# Shaping a minibinder against a probable L-asparaginase

The target is the probable L-asparaginase (ansA) of Deinococcus radiodurans.

Target sequence: MPASLPRLALIHTGGTIASRPSPDGRGLTPQTPPALPGLEGVQVSEHQPFNLPSPHVTPAHMQQLAHLIEQLAGGHDAVVVTHGTDTLEETAFFLHLCLPAGLPVVLTGSMRHAEEVSWDGPGNLLDAAQVALCPQTAGRGPLVVFGGDIFDARTVTKVHTSAVDAFGGYPGPIGRIDRTAAGPQVHYFARPEPRPTFRPVTLERRVEILYAYAGWQGEGYAGALERADGLVIAALGTGNLPPELLPLIAATDKPVVLATRTHAGPILPVYGYAGGGATLVEAGAIPASFLNAHKARLLLLVLLNLGASREDIRRVFTQGVF

Starting binder: SDETLRQLIWEAIFLIWQALELLDKGDPQTAIKMLQEALDTAQDAISEAEELGNPELIEYAKWLVDLAQELLEEARQRLE

Computed backbone of the complex, before any changes:
């Protein structure tokens, strides 16, 4: 084998792609990671820092993964990560925030397990590897590849509980991979963008999420604020809340970030009624831009662990330093 | 002081971000100036973090120095 062959690190973390029905019929349990389907002329190293269903993955696991990827960077041309789909988008966004540029990192998983008809594991895994090794991927941050779509880590989200094409987001994929008789073809619809490189040493700060709904009067807000170093609220529409929240937000110097419970679109603080987004921002709330609540939580967590002031946090979110 | 350290770290972060945007826009000359300022600021942050004995922020400030140096090298290559 020539010494100049591409070197791919394949990192398994768990999920349905690494699961099988248990022998006792009680459901899927973690098992041996899937083999990479035939990828000729590539040297593959395999790693398994943990083997977890994605609901068990924490920011500490995401940081462990980031450290492993940094350790592998000097010896590899690309990284593929297999991950359960429920929190895959959070891990992808954490890596986007915290890894240096230069080494392609592609995350994927599957909606079906190996014993299902037309299971999607092998296709997603091969697509992820081929995207990760594609020259046009160089200089891009971590990507999610799923069902032939290539997604930006900032915007990708799981939009369906069970469909094989479960991933989407606003504004949508940034590229595609298609198989042809001449081999895989990767097409990007957007150019690479700058991204931050935050690097917290610990993740001991606390960020809690509250979810707004019709008739909410701030139940749980005081307790969450007391326990947390900052809050994210999944607010209504463009960033509006019931009027009871306005004096509560005005009364704290802790960061309170407004995301939306709406599926897509940025926070637009334009309403002037009590609890309207303009009044909340005037009172000190921080609009989350286009980040959903759980990505806004991860960003806030990273910033707090780096000692960011409330003004630093506002600047990051409003200037798009993510 | 803790506030001085925080200000140095976050100034370095924002200078690096501004430099990245300038590189993306094809202005490596201005990016080099920003990155040199970021490097100097991050080096000051190391000194401040060491005096305060904050190992998390010492490690991060050292990492910011390494990042600024790497980006400086990249920016200078784009001029050549």
């Amino acid at each position: 084998m020539p010494a100049s062959l591409p070197r791919l690190a394949l990192i398994h973390t768990g999920g349905t792609i690494a699961s099988r029905p248990s022998p006792d019929g009680r459901g899927l349990t973690p098992q041996t990671p899937p083999a990479l389907p035939g990828l000729e002329g590539v040297q593959v190293s395999e790693h398994q820092p943990f083997n977890l269903p994605s609901p068990h993955v924490t920011p500490a696991h995401m940081q462990q993964l980031a450290h492993l990827i940094e350790q592998l960077a000097g010896g590899h041309d690309a990284v593929v990560v297999t991950h359960g789909t429920d929190t895959l988008e959070e891990t992808a966004f954490f890596l986007h925030l915290c890894l240096p540029a230069g080494l392609p990192v592609v995350l994927t998983g599957s909606m079906r397990h190996a014993e299902e008809v037309s299971w999607d594991g092998p296709g997603n895994l091969l697509d992820a590897a081929q995207v990760a090794l594609c020259p046009q991927t160089a200089g891009r941050g971590p990507l999610v590849v799923f069902g032939g779509d290539i997604f930006d880590a900032r915007t990708v989200t799981k939009v369906h509980t069970s469909a094989v094409d479960a991933f989407g987001g606003y504004p949508g994929p940034i590229g595609r991979i298609d198989r042809t008789a001449a081999g895989p073809q990767v097409h990007y619809f957007a150019r690479p963008e700058p991204r931050p490189t935050f690097r917290p040493v610990t993740l001991e700060r606390r960020v809690e999420i509250l979810y707004a709904y019709a008739g909410w009067q701030g139940e749980g807000y005081a307790g969450a604020l007391e326990r947390a170093d900052g809050l994210v609220i999944a607010a209504l529409g463009t960033g509006n809340l019931p009027p009871e929240l306005l004096p509560l937000i005005a009364a704290t110097d802790k960061p309170v970030v407004l995301a939306t419970r709406t599926h897509a679109g940025p926070i637009l603080p334009v309403y002037g009624y009590a609890g309207g987004g303009a009044t909340l921002v005037e009172a000190g709330a921080i609009p989350a831009s286009f980040l959903n609540a759980h990505k806004a939580r991860l960003l806030l967590l990273v910033l707090l662990n780096l000692g960011a002031s409330r003004e630093d946090i506002r600047r990051v979110f409003t200037q798009g330093v993510f | 002081s803790d506030e001085t350290l925080r200000q140095l770290i976050w100034e370095a972060i924002f200078l690096i971000w501004q430099a990245l945007e300038l590189l993306d826009k094809g202005d490596p000359q201005t990016a080099i100036k920003m990155l040199q300022e970021a490097l100097d600021t991050a080096q000051d942050a190391i000194s401040e973090a060491e005096e305060l004995g904050n190992p998390e922020l010492i490690e991060y400030a050292k990492w910011l120095v390494d990042l600024a140096q790497e980006l400086l090298e990249e920016a200078r290559q784009r001029l050549e």

Every structure and binding outcome here comes from prediction, and nothing has been measured.

## The aromatic face of helices 1 and 3

Trial 1, Trp10Tyr/Phe14Tyr/Trp63Asp, is predicted to be severely damaging. On binder helix 1, Trp10 originally lies against target Phe198, Leu303 and Val316 and hydrogen-bonds to the backbone of target Leu306, while Phe14 meets target Arg315, Val316 and Val321. On helix 3, Trp63 covers target Thr197 and Arg199. The variant has no reliable placement. Its more polar side chains may suit these largely nonpolar contacts poorly, though no single substitution can be blamed. The starting design remains the running best.

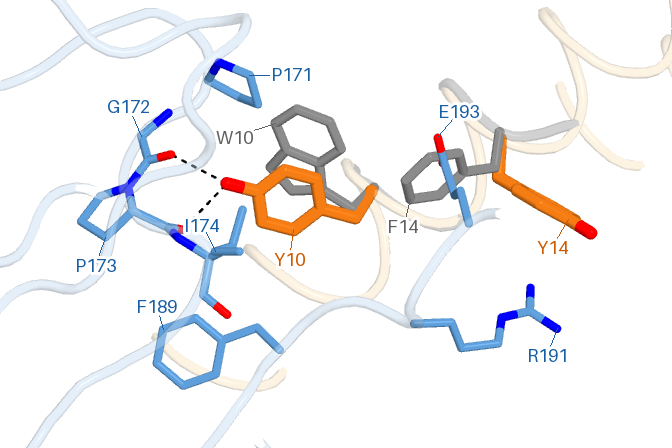
Trp10Tyr/Phe14Tyr near target Pro171, Ile174 and Phe189, with the old binder overlaid on the new pose, old side chains in gray, new ones in orange and target residues in blue. The close-ups each come from a single predicted structure, whose polar contacts are dashed; the description keeps to bonds found in a majority of the models.

Trial 2, Gln7Arg/Ile13Leu/Trp17Tyr/Gln18Glu/Leu67Tyr, is expected to give a stronger binder. Leu13 settles against target Phe198, which isoleucine only grazes, perhaps because leucine branches farther from the backbone. Glu18 turns a glancing contact with target Arg315 into a salt bridge. Tyr17 keeps tryptophan's contacts with target Arg195, Pro196 and Val321 but loses target Pro194. Tyr67 only skims that loop, and position 7 still has no lasting partner. Elsewhere, binder Tyr60 gains a hydrogen bond to the backbone of target Thr197, while binder Arg6 loses its salt bridge to target Asp312. The credit cannot be divided, and all five substitutions enter the running best.

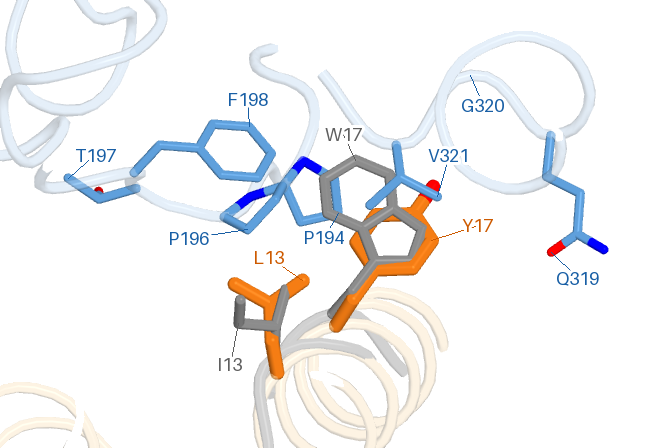
Trp17Tyr/Ile13Leu beside target Pro194, Pro196, Phe198 and Val321.

In trial 3, Phe14Gln/Glu21Val/Tyr60Ile/Tyr67Ser brings a large predicted loss and is dropped. Binder Glu21 and Tyr67 have little contact to lose. Phe14, however, rests on the target helix bearing Asp312, Arg315 and Val316, and Tyr60 adds packing on target Phe198, Arg199 and Leu306 to its hydrogen bond. Removing these two rings is a plausible cause, but there is no dependable pose in which to examine their replacements.

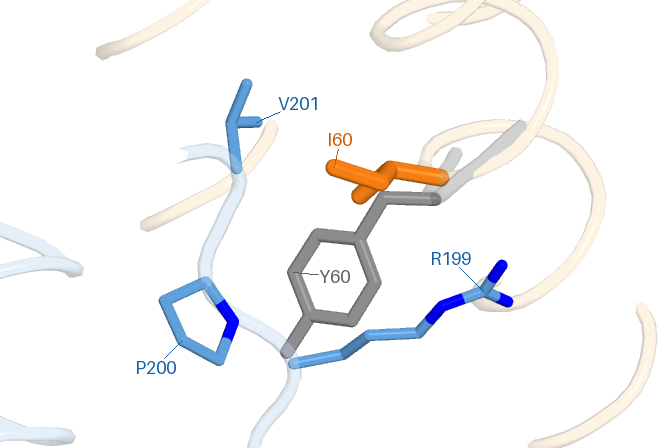
Tyr60Ile near target Arg199, Pro200 and Val201, with the old binder overlaid on the new pose.

## Along the target's proline-rich loop

Trial 4, Tyr17Phe/Leu20Tyr/Tyr67Leu, is expected to yield a much weaker binder and is set aside. Phe17 trades target Arg195 for Phe198, Tyr20 presses on target Pro194 and Arg195 where leucine only brushes them, and Leu67 loses touch with the loop. Farther away, binder Trp10 loses its hydrogen bond and its contact with target Val316. New local packing may therefore come at the expense of the fit elsewhere.

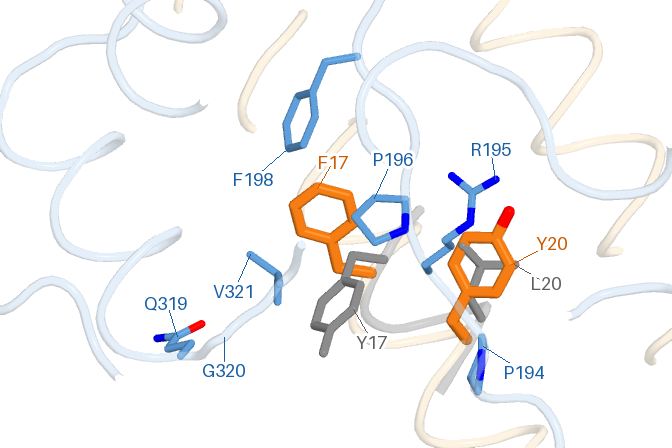
Tyr17Phe/Leu20Tyr beside target Pro194, Arg195, Pro196 and Phe198.

Trial 5 introduces Glu18Gln/Glu21Met/Tyr67Trp/Glu70Arg, for a slight predicted gain. Marginal contacts become firmer packing: Met21 on target Pro194, and Trp67 on target Pro196 and Thr197. Proline rings offer nonpolar surfaces that generally suit methionine and aromatics. Gln18 gives up the salt bridge to target Arg315, and position 70 has no steady contact before or after. All four substitutions are carried into the running best.

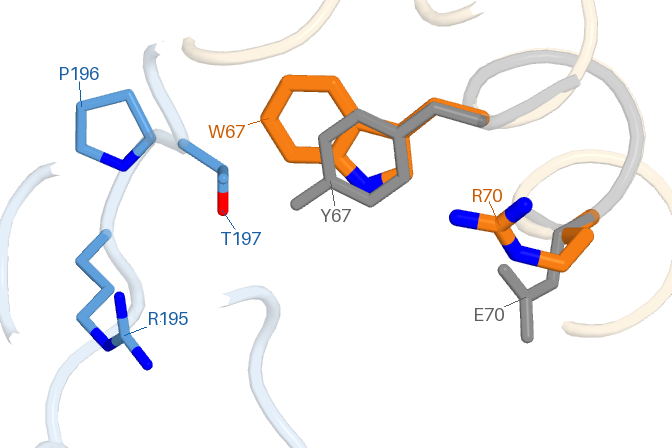
Tyr67Trp/Glu70Arg with target Arg195, Pro196 and Thr197.

Trial 6, the reversal Arg70Glu, is predicted to be neutral. Neither side chain holds on to the target, so the charge here seems unimportant. Binder Tyr17 gains a hydrogen bond to the backbone of target Gly320 without evident benefit, and Arg70 stays.

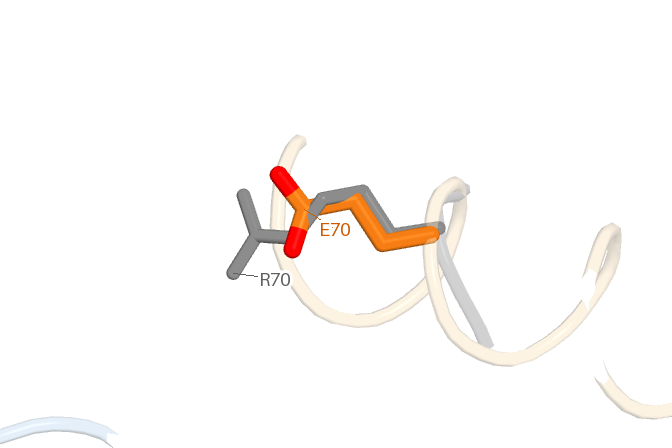
Arg70Glu, with no target residue near enough to draw.

In trial 7, Gln18Glu/Trp67Tyr leaves predicted binding about the same. Glu18 restores the salt bridge to target Arg315, and Tyr67 exchanges packing on target Pro196 for a hydrogen bond to the backbone of target Thr197. Binder Tyr60 loses its own bond to that residue, so gains and losses may cancel. The running best is unchanged.

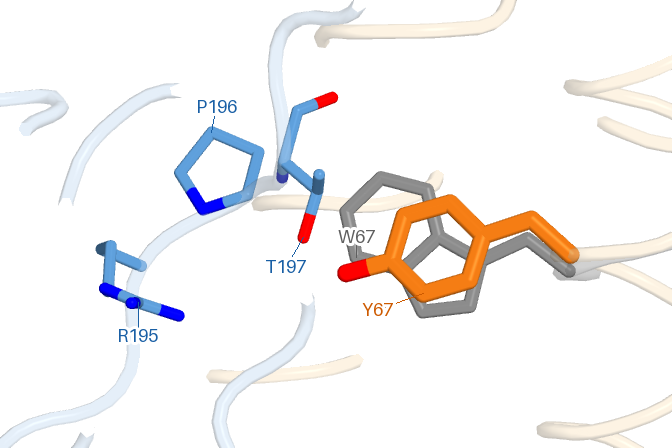
Trp67Tyr beside target Arg195, Pro196 and Thr197.

Trial 8, Trp67Met/Arg70Trp, is predicted to be highly damaging and is discarded. Met67 lacks tryptophan's packing on target Pro196 and Thr197, and Trp70 supplies no steady contact in return. Binder Trp10 again loses its hydrogen bond, and Phe14 leaves target Asp312. This suggests a wider disturbance of the interface, which could stem from either substitution or from their combination.

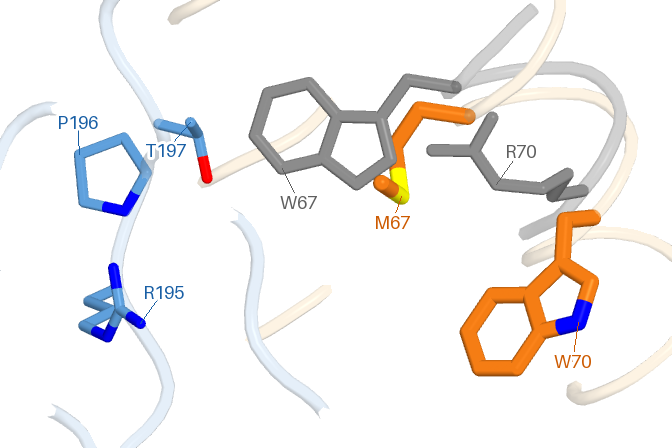
Trp67Met/Arg70Trp with target Arg195, Pro196 and Thr197.

With Tyr17Trp, trial 9 shows no appreciable predicted change. The larger ring adds target Pro194 to tyrosine's contacts, while binder Trp67 slips off target Thr197. Either aromatic appears to serve, and Tyr17 is kept.

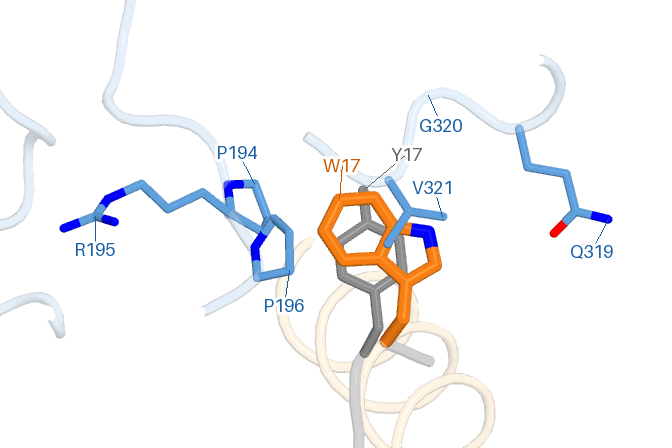
Tyr17Trp beside target Pro194, Arg195, Pro196 and Val321.

## The rim at target Val201

Trial 10, Glu59Leu on helix 3, is predicted to be slightly advantageous and becomes the running best. Both side chains merely brush target Val201, so the contacts do not explain the gain. A nonpolar residue may simply be a better neighbour for valine than a carboxylate is.

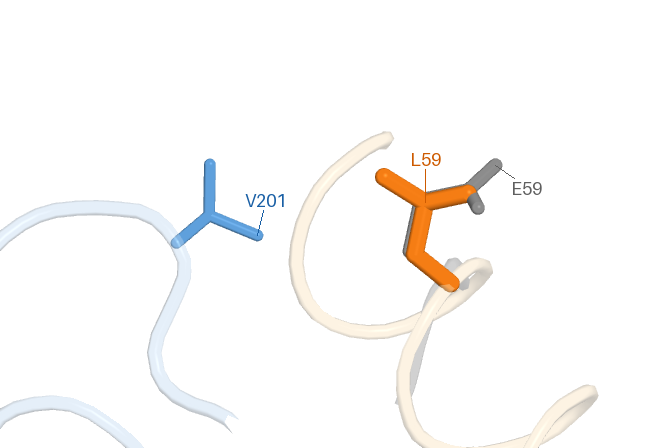
Glu59Leu next to target Val201.

## Around target Phe198

Trial 11, Leu13Phe/Trp67Met, is predicted to be tolerated, without a gain, and is not adopted. Where Leu13 meets only target Phe198, Phe13 also reaches target Pro196 and Val321. Met67 again makes no lasting contact. A ring at position 67 thus appears dispensable here: either Phe13 compensates, or the loss in trial 8 owes much to Trp70.

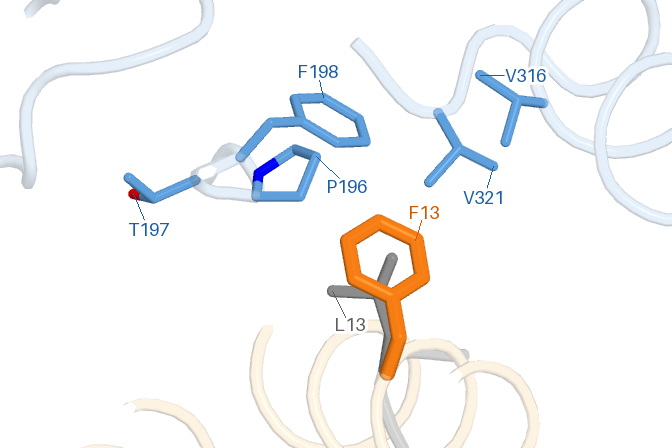
Leu13Phe among target Pro196, Phe198, Val316 and Val321.

In trial 12, Leu13Phe/Gln18Glu/Met21Arg is expected to bind about as well as the running best, which stands. Phe13 makes the same broader contacts, but Glu18 forms no salt bridge this time, and Arg21 abandons methionine's packing on target Pro194. That packing seems not to be essential, at least alongside Phe13.

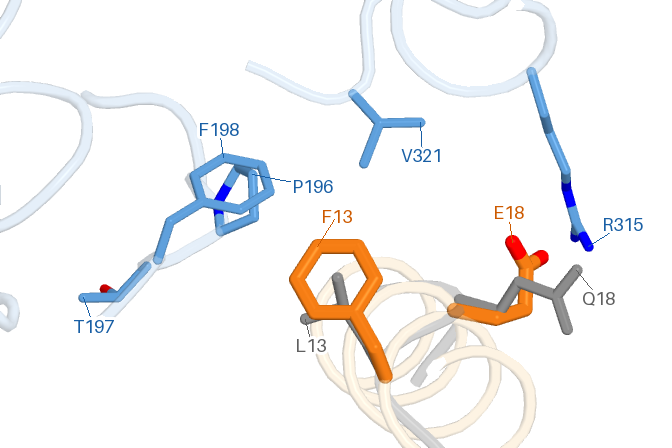
Leu13Phe/Gln18Glu with target Pro196, Phe198, Arg315 and Val321.

Trial 13 isolates Leu13Phe, and predicted binding holds level. The ring again adds target Pro196 and Val321, but binder Phe14 loses target Val321, Tyr17 loses target Arg195, and Tyr60 loses its hydrogen bond. The extra bulk seems to win contacts at its neighbours' expense, and Leu13 is retained.

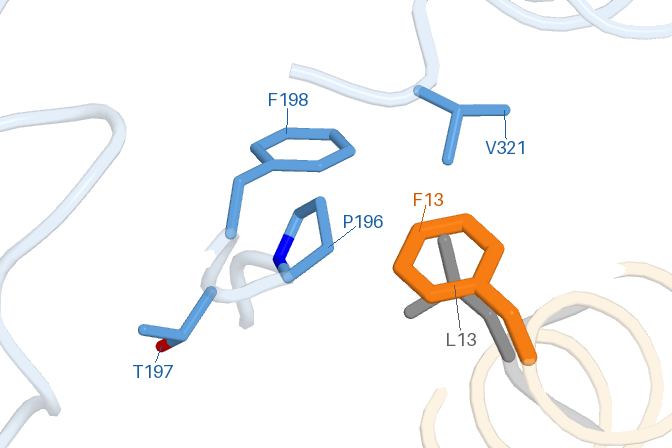
Leu13Phe beside target Pro196, Thr197, Phe198 and Val321.

Trial 14, Tyr17Glu/Tyr60Phe, produces a large predicted loss and is rejected. Glu17 puts a charge in place of a ring lying on target Pro196 and Val321, and Phe60 lacks the hydroxyl that can bond to the backbone of target Thr197. No trustworthy pose emerges. Since trials 7, 12 and 13 lose that bond at no net predicted cost, Glu17 is the likelier cause, though it is not tested alone.

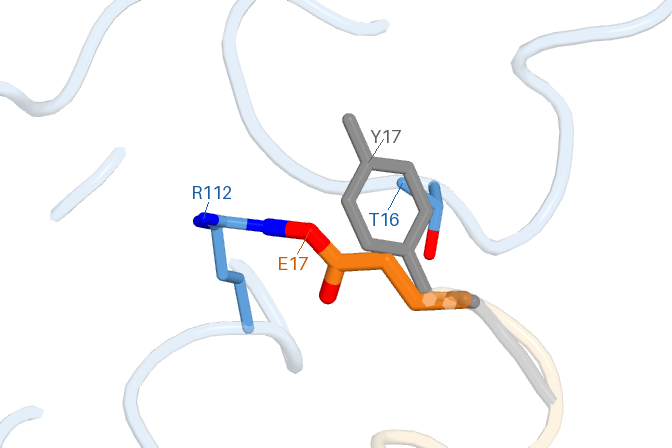
Tyr17Glu near target Thr16 and Arg112, with the old binder overlaid on the new pose.

## The whole interface

The best design overall comes from trial 10 and is expected to be a much stronger binder than the start. It carries Gln7Arg/Ile13Leu/Trp17Tyr/Glu21Met/Glu59Leu/Leu67Trp/Glu70Arg.

Final binder: SDETLRRLIWEALFLIYQALMLLDKGDPQTAIKMLQEALDTAQDAISEAEELGNPELILYAKWLVDWAQRLLEEARQRLE

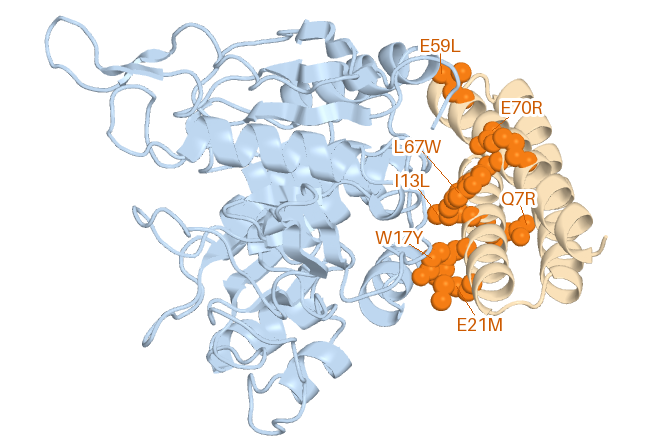
The final complex, with the target in pale blue, the binder in pale orange and side chains that differ from the start as orange spheres.

The predictions favor an aromatic binder face spanning helices 1 and 3. At its centre are Trp10, against target Phe198 and Leu303 and bonded to the backbone of target Leu306; Phe14, on target Val316 and Val321; and Tyr60 and Trp63, along target Thr197 to Arg199. The case for these four rests on their contacts and on combined substitutions. Along the proline-rich loop, the models accept leucine or phenylalanine at binder position 13 and tyrosine or tryptophan at 17 and 67, with methionine also tolerated at 67 alongside Phe13.

At the rim, leucine is slightly favored over glutamate at position 59, while positions 18 and 70 show no clear charge preference. Binder Asp24 pairs with target Arg191 and binder Glu56 hydrogen-bonds to target Thr202, though neither is varied. The predictions argue against replacing the central rings with small or charged side chains, and against combinations that add bulk at position 20 or 70 while removing the ring at 67.